The binder covers a mixed surface on an N-acetyltransferase from Legionellales: a helix bearing acidic and hydrophobic side chains, strands lined with histidines and charged residues, and loops rich in alanine, proline and tyrosine.

Target sequence: MKTLPPFPVLTINERISLREHAPTDAEAFFNYYTHPKVTEFNIAAPTPKTLQEAKEEVMYCRSLYYQRQGIYWAICEQSNPVMIGAIGIHLRSQHHGEIHYDLDVNYWNHGIMTQAMEIAITYCFEQMNLTTLEARTLKANIASIRILEKLGFQHDHCIEKYTSYTGQQYTIEVYQLHHE

Starting minibinder, 94 residues: MDYYEEIFKYLSSYEERKKRFLDPINKKDEKTRQKIYEQVIDFAPEEYREEFRKLIKNGGTIEDFDKAYNENEESRRIVNLFLIFMNMFLRRQV

A model of the two together, with the target as the first chain:
Amino acid sequence: MKTLPPFPVLTINERISLREHAPTDAEAFFNYYTHPKVTEFNIAAPTPKTLQEAKEEVMYCRSLYYQRQGIYWAICEQSNPVMIGAIGIHLRSQHHGEIHYDLDVNYWNHGIMTQAMEIAITYCFEQMNLTTLEARTLKANIASIRILEKLGFQHDHCIEKYTSYTGQQYTIEVYQLHHE
Amino acid sequence: MDYYEEIFKYLSSYEERKKRFLDPINKKDEKTRQKIYEQVIDFAPEEYREEFRKLIKNGGTIEDFDKAYNENEESRRIVNLFLIFMNMFLRRQV
Repeated sequence: MKTLPPFPVLTINERISLREHAPTDAEAFFNYYTHPKVTEFNIAAPTPKTLQEAKEEVMYCRSLYYQRQGIYWAICEQSNPVMIGAIGIHLRSQHHGEIHYDLDVNYWNHGIMTQAMEIAITYCFEQMNLTTLEARTLKANIASIRILEKLGFQHDHCIEKYTSYTGQQYTIEVYQLHHE
Repeated sequence: MDYYEEIFKYLSSYEERKKRFLDPINKKDEKTRQKIYEQVIDFAPEEYREEFRKLIKNGGTIEDFDKAYNENEESRRIVNLFLIFMNMFLRRQV
């Protein structure tokens, strides 16, 4: 296996950093990710019900980099090591990734997610040689769509009859961002 | 290091993960259950998809998963990975 470079820690001005997940992030993740507003549009899986379940998800996200299957960053404020959100990229192919993101509701409406995603997207295009990023959301998730549009994502197509883990069907809106 | 060796240190028991992920889906009819599992497989890295399809080809029932989990080390690893991808895929978007 080729040697991977050190995990890329990305700093956004003086306020926000994107860093590698640690097992101790599980508590912060558990606390903010179980908030109803954070998970309102999360049809894909039940939220973690225990700290152990949260830790499993954190450690899976961390492992993607070492498996060369993507990368997840924990979002933190510069002066505070406590995780407040996440940005992840799952590689779909050599040049195509799917972006995932979430943020503690207490940090909404301060431009944090947009700034964090700008830096992560730049890393994807410049350092990971991706040419396309894809994001999936529900039409009702206005906040997510607003962020995607600010970042230059454009609606590409939808996936009809996506079946949630509860068996309910949804239309998934697929947005894409391209880099030359 | 193994792709998933680090995460395996943190897995809850198979019985707990079965209750969390498989039991709710097993309550659905076979068509719905197969659709959900195929969506997980489409999310997973290509190298695992064939083994995952084998896991669900006879319906993807609890009995199918239990048999695979108890058959041998490699089959158990495939079940563990499927549940991990099921967790991640089903959690993070939309």

All structures and outcomes here are predictions from a structural model, unverified by experiment.

## Design 1

Q: Are the binder mutations Tyr3Phe and Ile25Leu expected to enhance or reduce affinity?

A: They are expected to reduce it, so the start remains the running best. Position 3, in the first helix, keeps touching target Gln67 and adds Tyr66, while position 25 still only grazes target Tyr165. Elsewhere, binder Phe85 loses contact with target Tyr60, a possible cause.

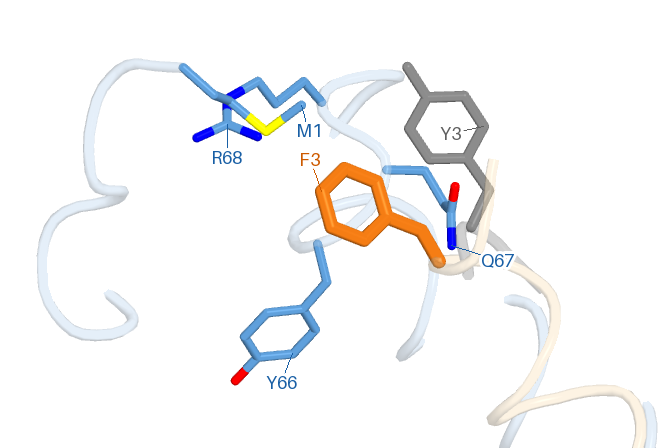
Tyr3Phe beside target Tyr66 and Gln67, with the old side chain gray, the new one orange and target residues blue. Here and below, any dashes link polar atoms that lie close in one sampled model; the discussion ignores those that don't recur across predictions.

## Design 2

Q: Do Arg20Ala and Leu90Phe reduce the binder's affinity?

A: Yes, predicted affinity falls. Binder Arg20, in the second helix, forms a salt bridge with target Glu53 and a hydrogen bond to the backbone of target Pro46. Alanine's side chain can do neither. Binder Leu90 rests on target Ala44 and Ala45. The variant cannot be placed reliably, so its contacts are unknown.

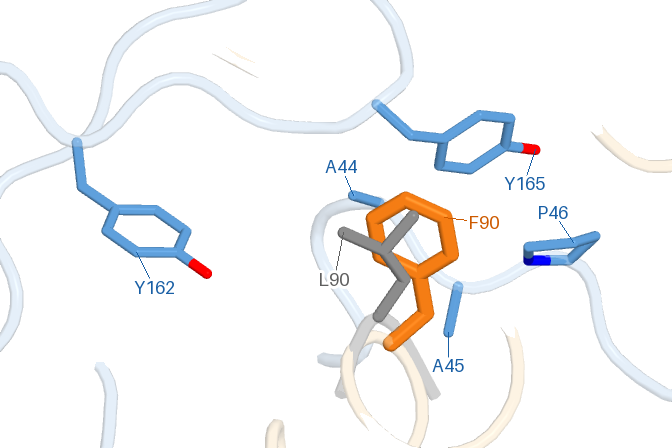
Leu90Phe near target Ala44, Ala45 and Pro46.

## Design 3

Q: Is binding impaired by Ile25Val and Leu90Phe?

A: No, it's predicted to be preserved, and the running best stands. Val25 makes no lasting contact, while Phe90 extends leucine's contacts to target Pro46 and Tyr165. Since phenylalanine is tolerated here, Arg20Ala is the likelier culprit in Design 2.

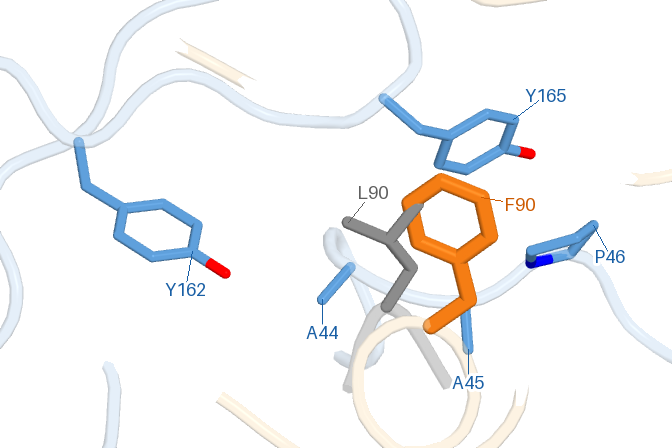
Leu90Phe with target Ala44, Ala45, Pro46 and Tyr165.

## Design 4

Q: Should we expect Arg20Leu and Ile84Thr to enhance or reduce affinity?

A: Expect a large reduction, with no dependable pose. Leucine cannot replace arginine's salt bridge to target Glu53, and threonine offers less hydrophobic surface where binder Ile84 meets target Tyr60. Either could matter, though both designs lacking Arg20 suffer.

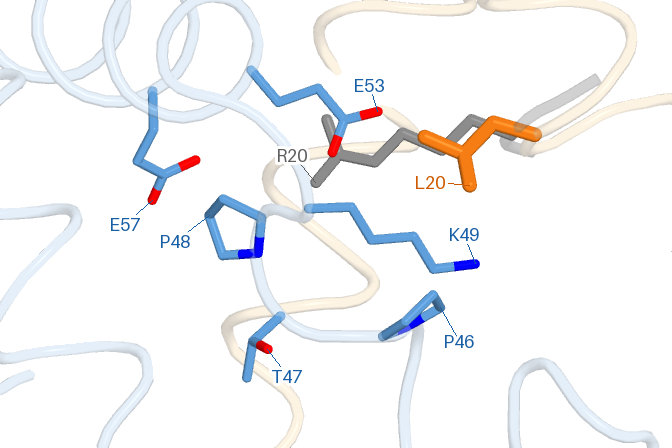
Arg20Leu near target Pro46, Glu53 and Glu57.

## Design 5

Q: Do Gln39Ala and Arg92Ala lower affinity?

A: Yes, modelled affinity drops sharply. Binder Gln39, in the third helix, lies against target Tyr162 and hydrogen-bonds to the backbone of Thr163. The binder's Arg92 touches target Tyr72 and His100 and pairs with Asp102. Alanines remove both polar groups, which may explain why no convincing complex emerges.

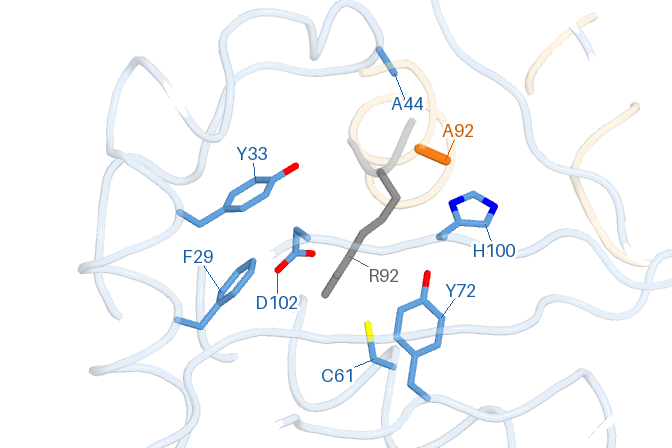
Arg92Ala, laid onto the earlier design's pose, near target Tyr72, His100 and Asp102.

## Design 6

Q: Is binding impaired by Gln39Leu and Met88Ile?

A: Yes, severely in the prediction, and the pose is uncertain. Leucine has roughly glutamine's bulk but lacks the amide for bonding to target Thr163. Branched isoleucine may also fit poorly where flexible Met88 reaches target Tyr60 and Cys61. The two effects cannot be separated.

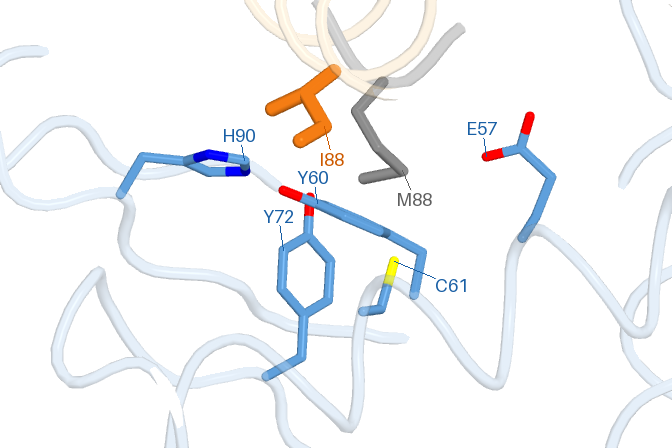
Met88Ile beside target Tyr60 and Cys61.

## Design 7

Q: Are Lys28Asn and Val94Met expected to be affinity-enhancing or affinity-reducing?

A: Expected to be enhancing, and this becomes the running best. Binder Lys28, in a loop, hydrogen-bonds to the backbone of target Thr166, which Asn28 only brushes. At the binder's tip, Val94 touches target Thr137 and Leu138, whereas Met94 finds no stable partner. These thinner contacts don't explain the gain.

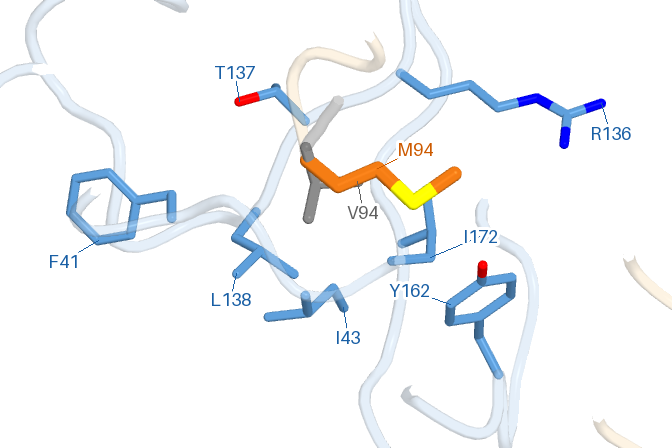
Val94Met near target Thr137 and Leu138.

## Design 8

Q: Do Ile36Asn and Pro45Asn reduce affinity for the target?

A: Yes, computed affinity falls far below the running best's, with no trustworthy pose. Binder Ile36 lies along target Thr163, Ser164 and Tyr165, and binder Pro45 meets target Gln69. The asparagines plausibly sacrifice hydrophobic packing at one site and loop rigidity at the other.

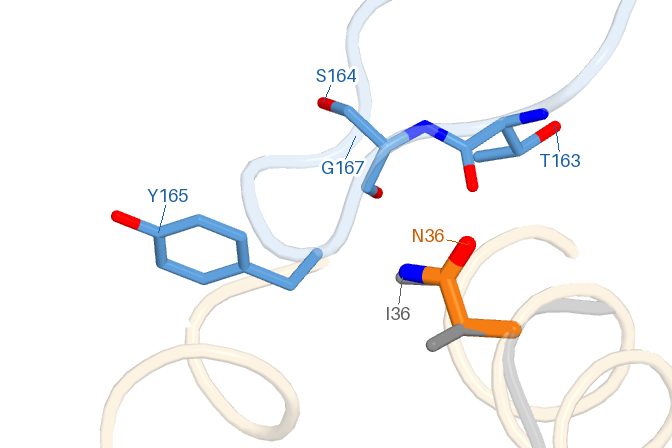
Ile36Asn, laid onto the earlier design's pose, beside target Thr163, Ser164 and Tyr165.

## Design 9

Q: Is binding impaired by Arg17His and Arg92Met?

A: Yes, it's predicted to be impaired. His17 hydrogen-bonds to target Glu56, which arginine scarcely reaches. In the running best, binder Arg92 forms a salt bridge with target Glu98 and a backbone hydrogen bond with His100, despite sitting near the target's own Arg92 and Arg136. Met92 keeps only the packing against target His100, so the lost polar contacts may outweigh any relief from repulsion.

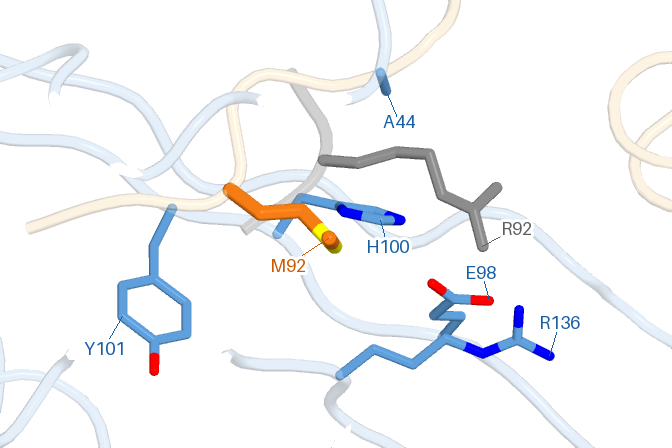
Arg92Met among target Glu98, His100 and Arg136.

## Design 10

Q: Are Ala44Leu and Met94Ile expected to raise or lower affinity?

A: They are expected to raise it, and both join the running best. Binder position 44 has no consistent target contact before or after. Ile94, unlike methionine, settles against target Tyr101, Asp102 and Leu103, with a backbone hydrogen bond to Ser144. An anchored tail is a plausible explanation, though Leu44 could contribute indirectly.

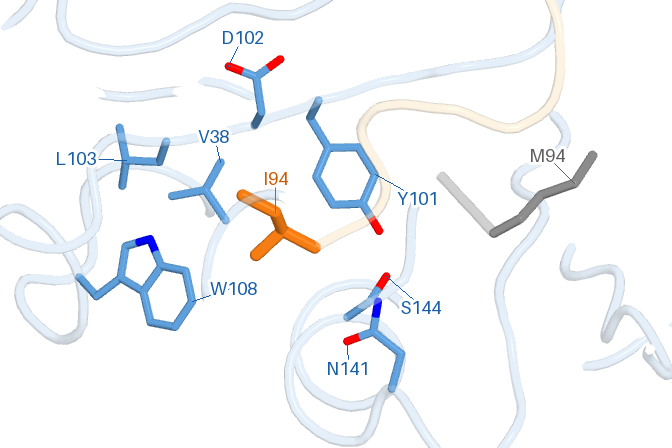
Met94Ile, with the old binder laid onto the new pose, near target Tyr101, Leu103 and Ser144.

## Design 11

Q: Do Phe43Arg and Ile94Phe reduce affinity?

A: No, they leave predicted affinity about as is, and neither is kept. Binder Phe43 lies against target His90 and Arg92. Arginine there gains a salt bridge to target Glu98 but sits near the positive Arg92 and Arg136, so attraction and repulsion may cancel. Phe94 finds hydrophobic company in target Leu103, Trp108 and Ile147 but loses the bond to Ser144.

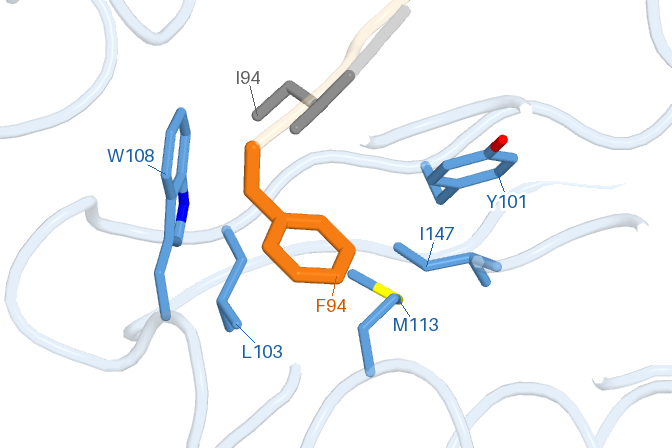
Ile94Phe, with the old binder laid onto the new pose, near target Leu103, Trp108 and Ile147.

## Design 12

Q: Is binding impaired by Phe85His and Phe89Pro?

A: Not at all; it's predicted to be enhanced, giving a new running best. His85 keeps a ring against target Tyr60. Pro89 gives up contacts with target Ala44 and Tyr162 and only skims His100, but nearby binder Asn87 gains a hydrogen bond to target Glu56 and contact with Glu57. Proline may stiffen the tail in a useful shape, although neither mutation is tested alone.

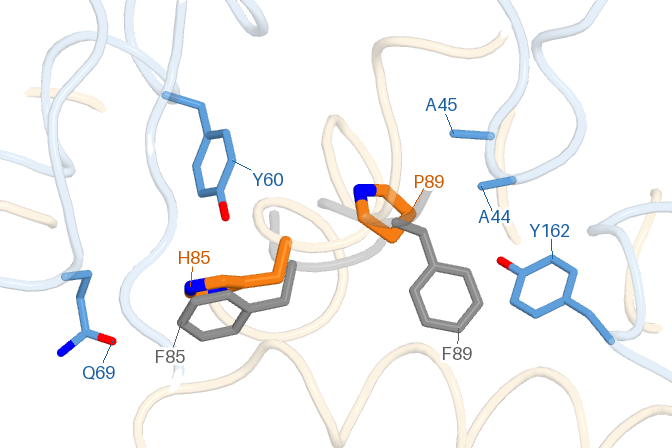
Phe89Pro and Phe85His with target Ala44, Tyr60 and Tyr162.

## Design 13

Q: Are Asn87Arg and Leu90Phe expected to enhance or reduce affinity?

A: They are expected to do neither, so the running best holds. Arg87 forms salt bridges with target Glu56 and Glu57, and Phe90 replaces leucine's glancing contacts with packing against target Ala44 and Arg136. Losses may offset this: binder Leu11 leaves target Glu56, and binder His85 leaves target Tyr60.

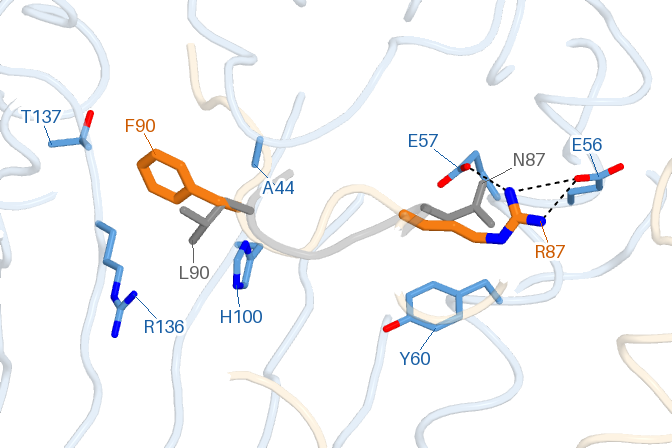
Leu90Phe and Asn87Arg with target Ala44, Glu56, Glu57 and Arg136.

## Design 14

Q: Do Tyr10Asn and Leu90Phe reduce affinity?

A: No, modelled affinity stays about level, and neither is carried forward. Asn10 loses tyrosine's contacts with target Pro23 and Lys55 but retains Met59 and the backbone hydrogen bond to Gln52. Phe90 again rests on target Ala44. The ring at position 10 seems dispensable, at least in this pairing.

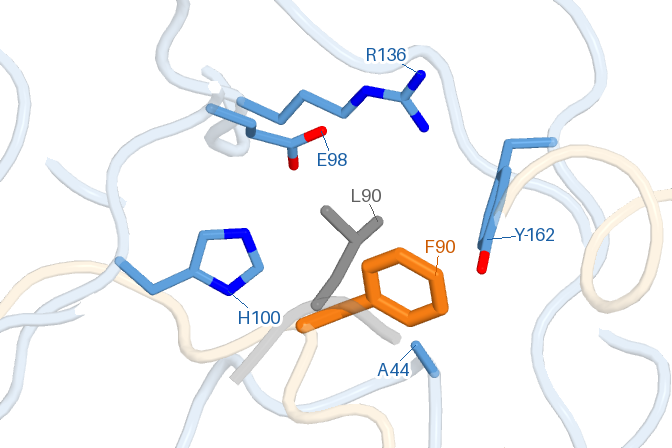
Leu90Phe near target Ala44, His100 and Arg136.

## Design 15

Q: Is binding impaired by His85Ile and Met86Leu?

A: Yes, it's predicted to be impaired. Ile85 still contacts target Tyr60, and Leu86, like methionine, only brushes the target near Ala45. Binder Asn87 loses its hydrogen bond to target Glu56, perhaps because these neighbors shift their shared helix.

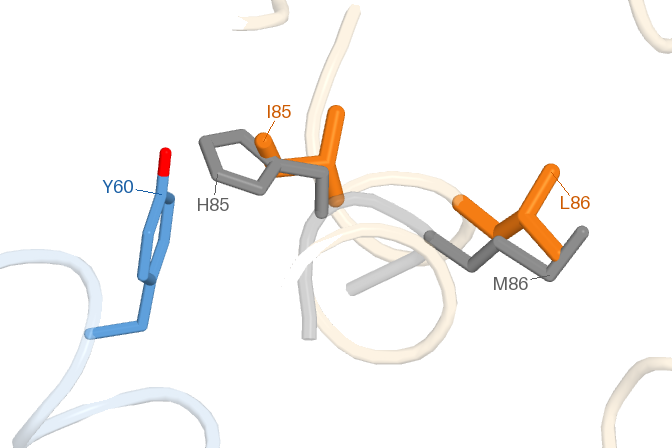
His85Ile and Met86Leu with target Tyr60.

## What the target wants

Design 12 is the overall best, with far better predicted binding than the start. It carries Lys28Asn, Ala44Leu, Phe85His, Phe89Pro and Val94Ile.

Final sequence: MDYYEEIFKYLSSYEERKKRFLDPINKNDEKTRQKIYEQVIDFLPEEYREEFRKLIKNGGTIEDFDKAYNENEESRRIVNLFLIHMNMPLRRQI

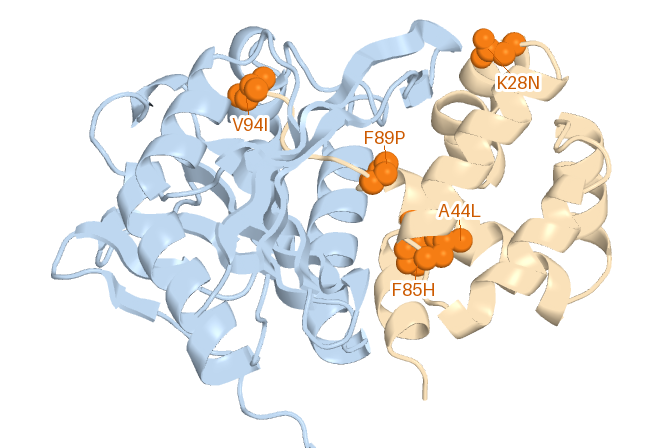
The final complex, with the target pale blue, the binder pale orange and side chains that differ from the start as orange spheres.

Although mutations always come in pairs here, the predictions favor a consistent arrangement. Against the target's acidic helix, they favor binder Arg20 for Glu53 and Glu57, a hydrogen-bond donor at 87 for Glu56, and Ile84 and His85 for Tyr60. Along the target loop around Thr163, they favor hydrophobic Ile36 and the amide of Gln39.

In the binder's tail, they favor keeping Met88, with proline at 89, arginine at 92 near target His100, and isoleucine or phenylalanine at 94 near target Trp108. Binder Arg91, never mutated, bridges target Glu57 and Asp102. Binder positions 10, 43 and 90 appear more forgiving. The changes the predictions disfavor most are in designs that strip the charge from 20 or 92, remove the amide at 39, or make 36 polar.